Researcher: Which surface of the target, the bacterial transcriptional activator HxlR, does this 94-residue minibinder cover?

Target sequence: MQREINGRPVIETARGPVLTPCAPGSVLARLGDKWTILVVSMLALSPDAPMRFGAIKRGIPDISQRMLTLTLRNLERDGLVARYYHAEVPPRVEYELTARGRSMLGPLAAFTGWIRDTWQDIETSRRAFDEAEFERSGDGSKSKISL

Starting binder: SELRELIEKLYVLKVVIRFSDDPEMREEAQEIFDYVLRKFRERGGNLEEFKEALEDLKDFLEIADDEEIEEFLELVLKQYEEIKREYEEEMRRQ

Predicted structure:
């Protein structure tokens, strides 16, 4: 009987189960990135019109020009965002989600909704963990490890 | 609007001043810029939109490829020649 985790087959080996990769390379790392999530969310706010680079940047606090550029470039490389250049003065470069990019919104909303509903409990648990770890260490220091 | 047209002229002239390799063109563009700026202020213009366009230019230069930049600069030069022609005609009438 084959086991699965999140639709991924588990390979049974002599040393125990091994989870098969769900996707090649760094796809999970790129699409799970904070800035990627925020940029996709920003573009979703304008479903009927592309957004200018500057408008996206202003809508995401603390994102740098370089980080937004890299994020948009990677989204374009992955086919999740379309980029439009308009030859006019001043020049206009705009971005929108592709159909593939929009297909990400359902799963994303489910995940961000879970975070919205759960984050306070998570933070409470983190504080409890840190407090307990501090107290187990006595005055807040670890014993020095020696031979 | 007339204020919007003046802002567009200020933008083109600033790009020429900043990016032209020809000192005579830069001096010429500066002269025209000062004239257009005076008209803009006399008509109660506010420089916020112009400053925003310059910030957007910084972003454009970072995100555009070489072909897009060349296309933009060609368009700027075309508009500069129109602005210059209008300026010279205006100076003859004064």
């Amino acid at each position: 009987m084959q086991r699965e985790i999140n639709g991924r087959p588990v390979i049974e080996t002599a040393r125990g189960p091994v989870l098969t990769p769900c996707a090649p390379g760094s796809v999970l790392a790129r699409l799970g990135d904070k800035w990627t999530i925020l940029v996709v969310s920003m573009l979703a706010l304008s479903p009927d019109a592309p957004m200018r680079f500057g408008a996206i940047k202003r809508g995401i606090p603390d994102i740098s020009q370089r980080m937004l550029t890299l994020t948009l470039r990677n989204l374009e490389r992955d086919g999740l965002v379309a980029r439009y250049y308009h030859a006019e003065v001043p020049p206009r470069v705009e971005y929108e989600l592709t159909a593939r990019g929009r297909s990400m919104l359902g799963p994303l909303a489910a995940f961000t909704g879970w975070i919205r509903d759960t984050w306070q409990d998570i933070e409470t648990s983190r504080r409890a963990f840190d407090e307990a770890e501090f107290e187990r260490s006595g005055d807040g220091s670890k014993s020095k490890i020696s031979l | 609007s007339e204020l919007r047209e003046l802002i567009e002229k200020l933008y083109v002239l600033k790009v020429v001043i900043r990016f032209s390799d020809d000192p005579e063109m830069r001096e010429e563009a500066q002269e025209i810029f000062d004239y257009v700026l005076r008209k803009f202020r006399e008509r109660g213009g506010n420089l916020e939109e112009f400053k925003e366009a310059l910030e957007d230019l910084k972003d454009f230069l970072e995100i555009a490829d070489d072909e897009e930049i060349e296309e933009f600069l060609e368009l700027v030069l075309k508009q500069y020649e129109e602005i210059k022609r209008e300026y010279e005609e205006e100076m003859r009438r004064q």

Modeller: It covers a helical patch around target F53, K57, Q65 and T69, strands carrying R83, Y85 and V93, and the loop from A87 to P91. Binder helix 3 lies across the helical patch and strands, while helices 1 and 4 meet the loop. Every structure and outcome here is computed, not measured.

Researcher: With the starting design as the incumbent, would binder mutations Y11I+A64L bind better or worse?

Modeller: Far worse, by prediction. In helix 1, Y11 rests against target V89 and P90, whereas isoleucine reaches only V89. Binder L64 finds target Y85 and P91, but binder D59 slips off target F53. The shorter side chain at 11 may cover the loop less well, though either mutation could be responsible.

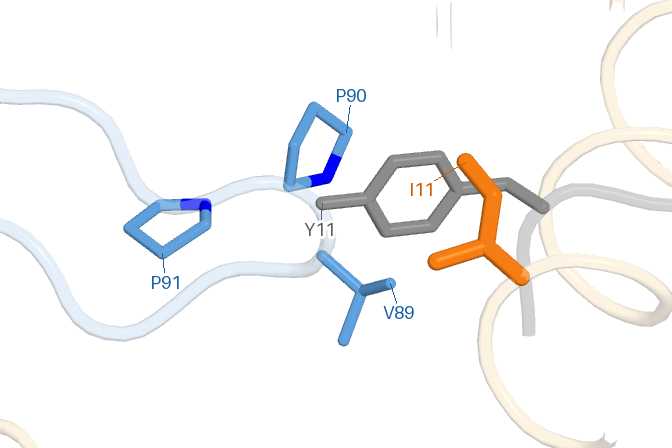
Y11I beside target V89, P90 and P91, with the old side chain gray, the new one orange and target residues blue. Only one of the repeated predictions is pictured each time, with dashes for its possible hydrogen bonds; the text counts only contacts that most of the models share.

Researcher: For D59Y+F60Q, which way does binding change?

Modeller: Sharply downward in the prediction, with no reliable placement of the binder. In helix 3, D59 touches target F53, forms a salt bridge with K57 and hydrogen-bonds to Q65. Binder F60 sits against target Y85, P91 and V93. Removing the charge and making that hydrophobic neighbour polar plausibly weakens both patches.

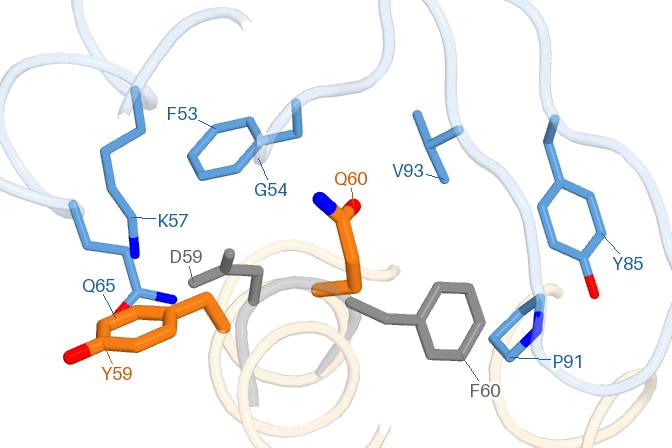
D59Y+F60Q laid onto the incumbent's pose, near target F53, K57, Q65, Y85, P91 and V93.

Researcher: Suppose the incumbent acquires D59K+E68Q+F72Y+L75Y. Where would binding move?

Modeller: Most likely far down, and again the model cannot settle on a pose. Lysine would put a positive charge near target K57, and glutamine cannot keep binder E68's salt bridge to target R83. The tyrosines add bulk where binder F72 and L75 meet the target loop. These possible costs cannot be separated.

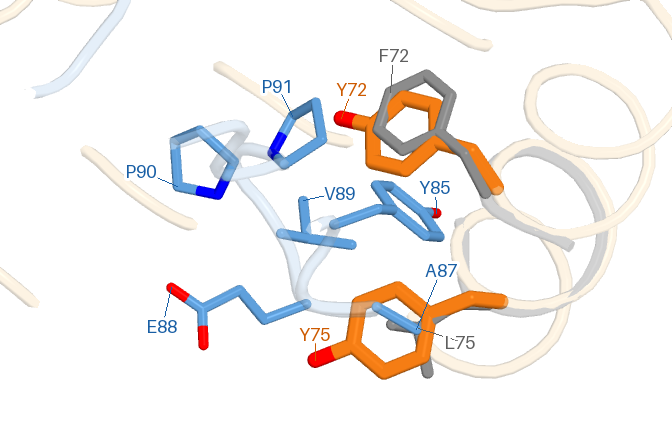
F72Y+L75Y laid onto the incumbent's pose, beside target Y85 and the A87 to P91 loop.

Researcher: Does A53V+D59Q make the association less stable?

Modeller: Yes, it is predicted to be less stable. Binder position 53 has no steady target contact either way. Binder Q59 still touches target F53 and Q65, but loses the K57 salt bridge and Q65 hydrogen bond. That suggests the carboxylate matters, although A53V could contribute.

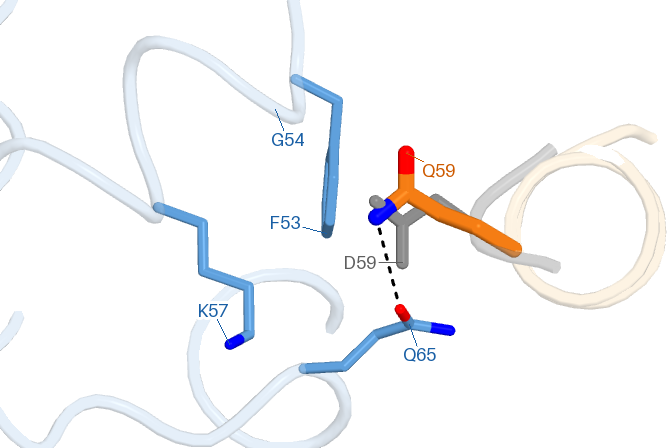
D59Q with target F53, G54, K57 and Q65.

Researcher: I'm deciding whether to order Y11F+F60L. Is it better or worse than the incumbent?

Modeller: Much worse in the model, which finds no dependable binding arrangement. Y11F removes a hydroxyl near target V89 and P90, and F60L shrinks the side chain facing target Y85, P91 and V93. Hydrophobic character alone seems insufficient for at least one of these positions.

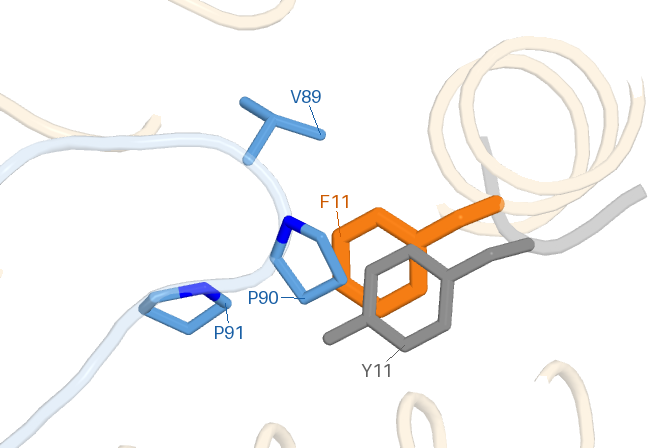
Y11F beside target V89, P90 and P91.

Researcher: What direction does binding take with D59E+F60W+F72Q+L75F?

Modeller: Steeply downward, as computed. Binder E59 keeps its charge but loses the salt bridge to target K57, perhaps because it is longer. Binder W60 misses target V93. In helix 4, Q72 gives up target V89 for hydrogen bonds to Y85 and the E88 backbone, and binder F75 additionally reaches target A87. Those new contacts do not rescue the variant.

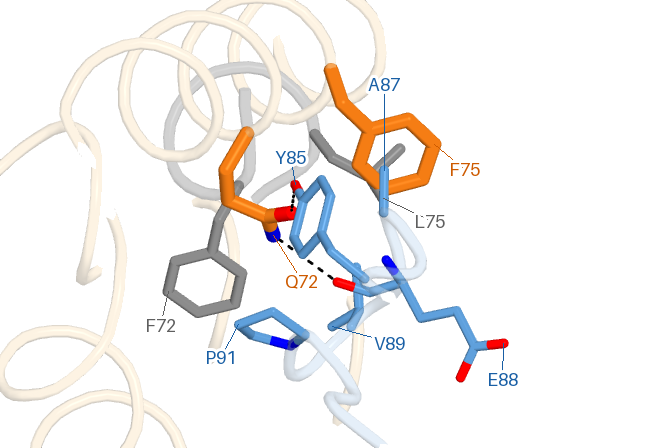
F72Q+L75F with target Y85, A87, E88, V89 and P91.

Researcher: If the incumbent gains K14E+E62A, which way would binding go?

Modeller: Upward, the prediction says, so this becomes the incumbent. Binder position 14 stays clear of the target, and alanine at 62 touches target Q65 just as glutamate does. The contacts do not explain the gain.

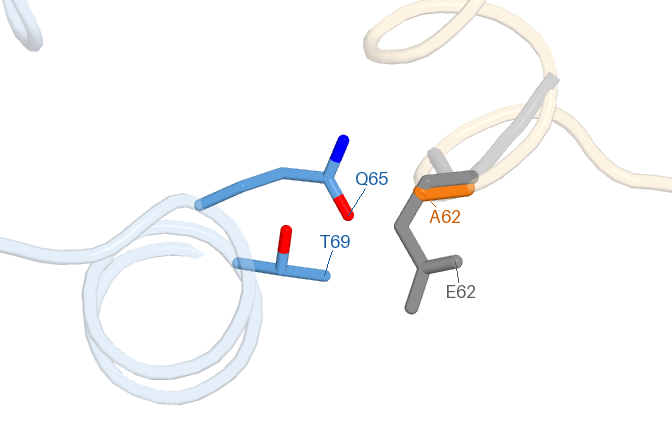
E62A near target Q65 and T69.

Researcher: Is the complex less stable with Y11F+K58R+F60Y+Q79R?

Modeller: Yes, far less by prediction, with no trustworthy pose. In the incumbent, binder K58 hydrogen-bonds to target Q65 through backbone, and binder Q79 touches target V89. The variant puts arginine at both, removes the hydroxyl at 11 and adds one at 60, which may suit that largely hydrophobic spot poorly. No single cause emerges.

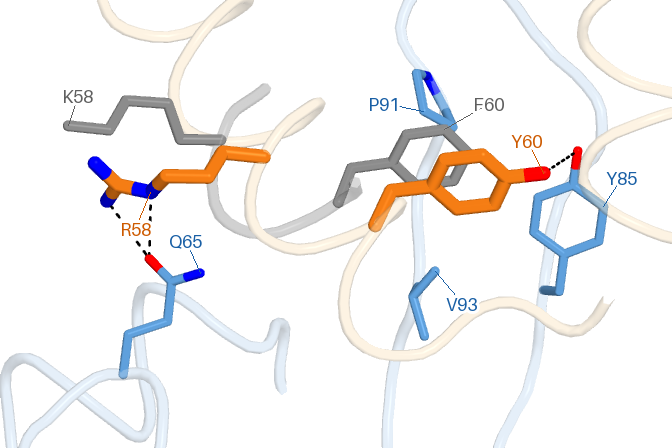
F60Y+K58R with target Q65, Y85, P91 and V93.

Researcher: Would D56Y+K58I+L75Q+Q79Y bind better or worse?

Modeller: The predicted binding is much worse. Binder L75 lies along target A87, E88 and V89, but glutamine only grazes A87. Binder I58 loses the hydrogen bond to target Q65, and binder D59 loses its bonds to target K57 and Q65. These losses probably outweigh binder Y56 reaching target R52 and binder Y79 staying on target V89.

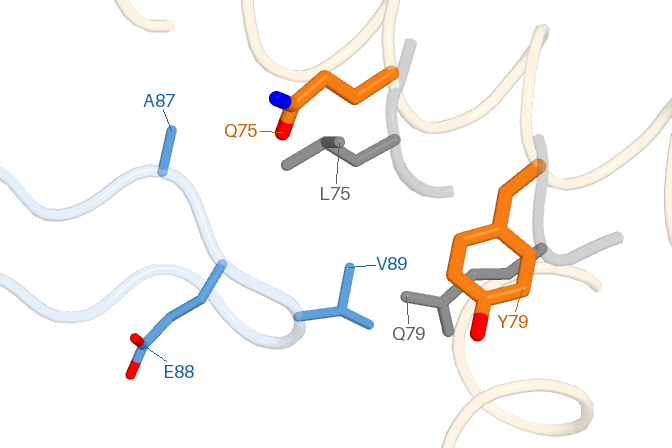
L75Q+Q79Y beside target A87, E88 and V89.

Researcher: And the direction for E8L+E49D+D56E+K58D?

Modeller: Upward: modelled binding improves, and the incumbent takes all four mutations. Binder L8 makes a new hydrophobic contact with target V89, and the longer E56 forms a salt bridge with target R52. Binder D58 only brushes target Q65, and binder D49 makes no steady contact. The new contacts plausibly help, but neither is tested alone.

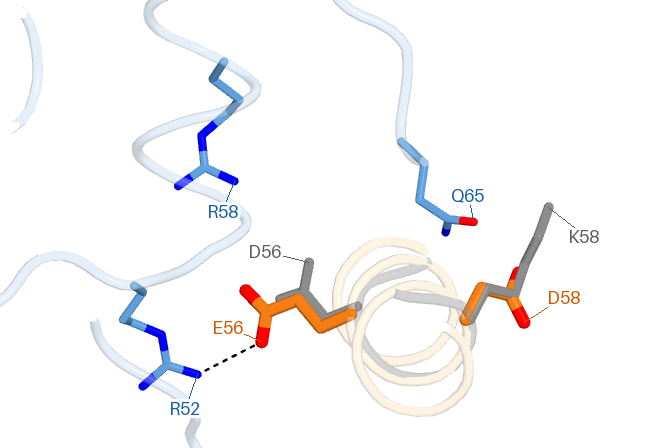
D56E+K58D near target R52, R58 and Q65.

Researcher: Where would Y11Q+D58K+E68G+F72W take binding?

Modeller: Most likely a long way down, as the predicted placement becomes unreliable. Glycine removes the side chain with which binder E68 pairs with target R83 and leans on Y85, and may loosen helix 4. The binder also loses a ring at 11, gains a bulkier one at 72 and reverses the charge at 58, so the blame is uncertain.

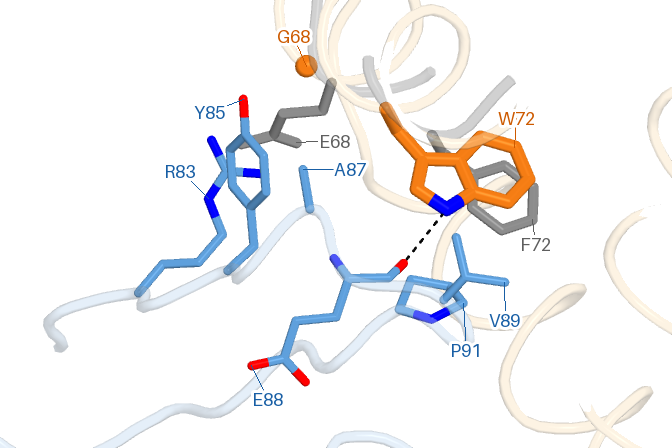
F72W+E68G with target R83, Y85, A87, E88, V89 and P91.

Researcher: Does L8F+Y11L+A62E+V76I destabilize the association?

Modeller: Yes, computed stability drops. Binder F8, L11 and E62 keep their predecessors' target partners, but binder I76 only skims target V89, and binder F72 loses it. The hydrogen bonds from binder D59 to target Q65 and binder E68 to target Y85 also disappear. Reshaping the side chains around the loop may shift the whole fit.

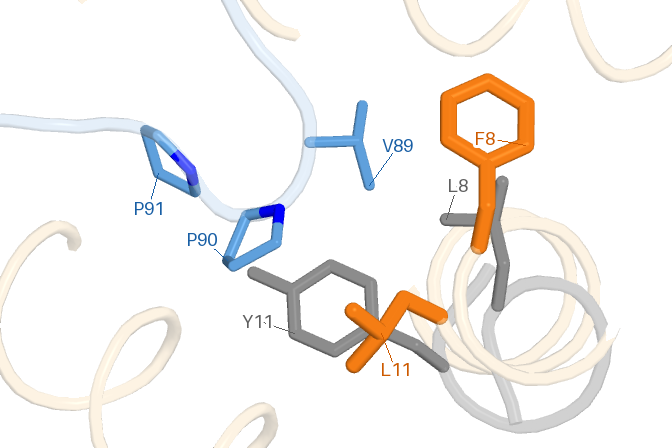
Y11L+L8F beside target V89, P90 and P91.

Researcher: Is D59Q+A62R a better or worse binder to order?

Modeller: Far worse, according to the model. Binder Q59 trades its bonds to target K57 and Q65 for a hydrogen bond to Y95 and contact with T69. Binder R62 leaves target Q65, and binder I63 loses target F53 and its backbone hydrogen bond to R83. Both D59Q variants lack the K57 salt bridge, which again suggests aspartate helps position helix 3.

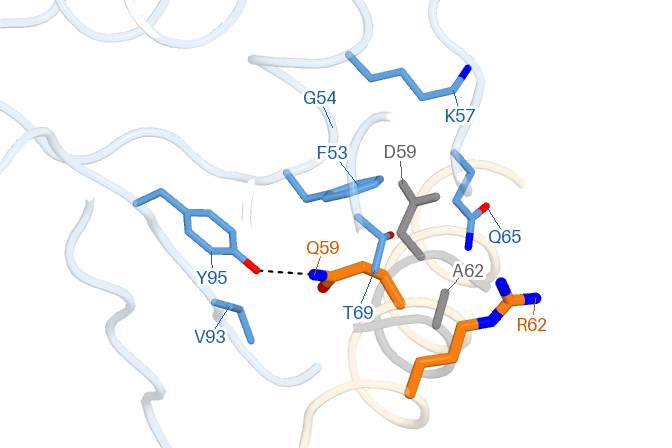
D59Q+A62R with target F53, K57, Q65, T69 and Y95.

Researcher: How does binding shift with E24Q+E52D+A62Y+I69M?

Modeller: No real change is predicted, so the incumbent stays. Binder Y62 extends beyond target Q65 to R66 and T69, while the other mutated residues make no steady target contact. Position 62 apparently has room for a ring, but the wider contact brings no evident benefit.

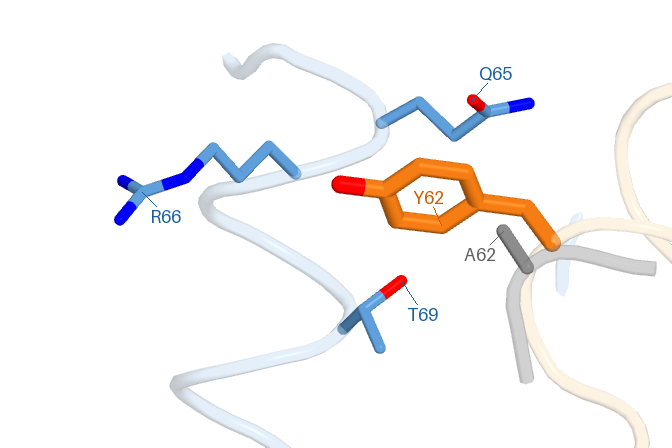
A62Y beside target Q65, R66 and T69.

Researcher: Imagine the incumbent with N46D+A53L+D65T+F72L. Which way does binding move?

Modeller: Upward in the prediction, and these mutations are kept. Binder L72 holds target P91 but releases V89, binder L8 moves from target V89 to P90, and binder E71 gains a hydrogen bond to target Y85. Binder L53 and T65 lightly touch target P90 and R83 respectively, while binder D46 stays clear. The smaller leucine at 72 may let the loop settle better, though it is not tested alone. The gain comes despite binder E56 losing its salt bridge to target R52.

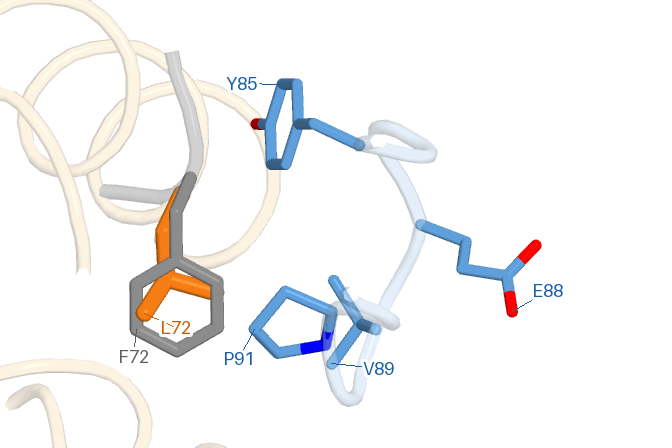
F72L with target Y85, E88, V89 and P91.

Researcher: Which design comes out best overall?

Modeller: That one, which combines K14E+E62A, E8L+E49D+D56E+K58D and N46D+A53L+D65T+F72L. It is predicted to bind far better than the start, with a confidently modelled interface.

Final binder: SELRELILKLYVLEVVIRFSDDPEMREEAQEIFDYVLRKFRERGGDLEDFKELLEELDDFLAIATDEEIEELLELVLKQYEEIKREYEEEMRRQ

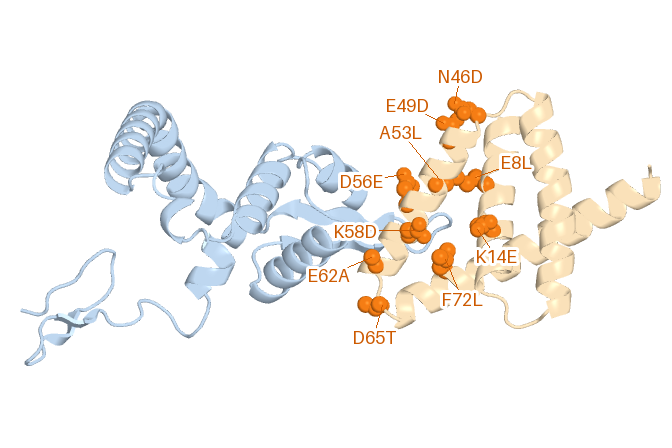
The final complex, with the target pale blue, the binder pale orange and side chains that differ from the start as orange spheres.

Researcher: What does this target want from a binder?

Modeller: The predictions favor acidic side chains facing its basic ones: binder D59 at target K57, and binder E68 at target R83. Between them they favor a hydrophobic centre, with binder F60 against target Y85, P91 and V93, and binder I63 against target F53, T69 and V93. Around target V89 to P91, they favor close, mostly nonpolar cover from binder L8, Y11, L72, L75 and V76, bordered by Q79. Alanine suffices at binder position 62, and the salt bridge to target R52 appears dispensable.

Because the mutations come in groups, these preferences are inferences. Still, every variant replacing binder Y11, D59, F60, E68 or L75 is predicted to bind worse, even with similar side chains. The predictions argue against disturbing those residues, against polar or bulkier side chains at binder 72, and against trading the K57 salt bridge for contacts elsewhere.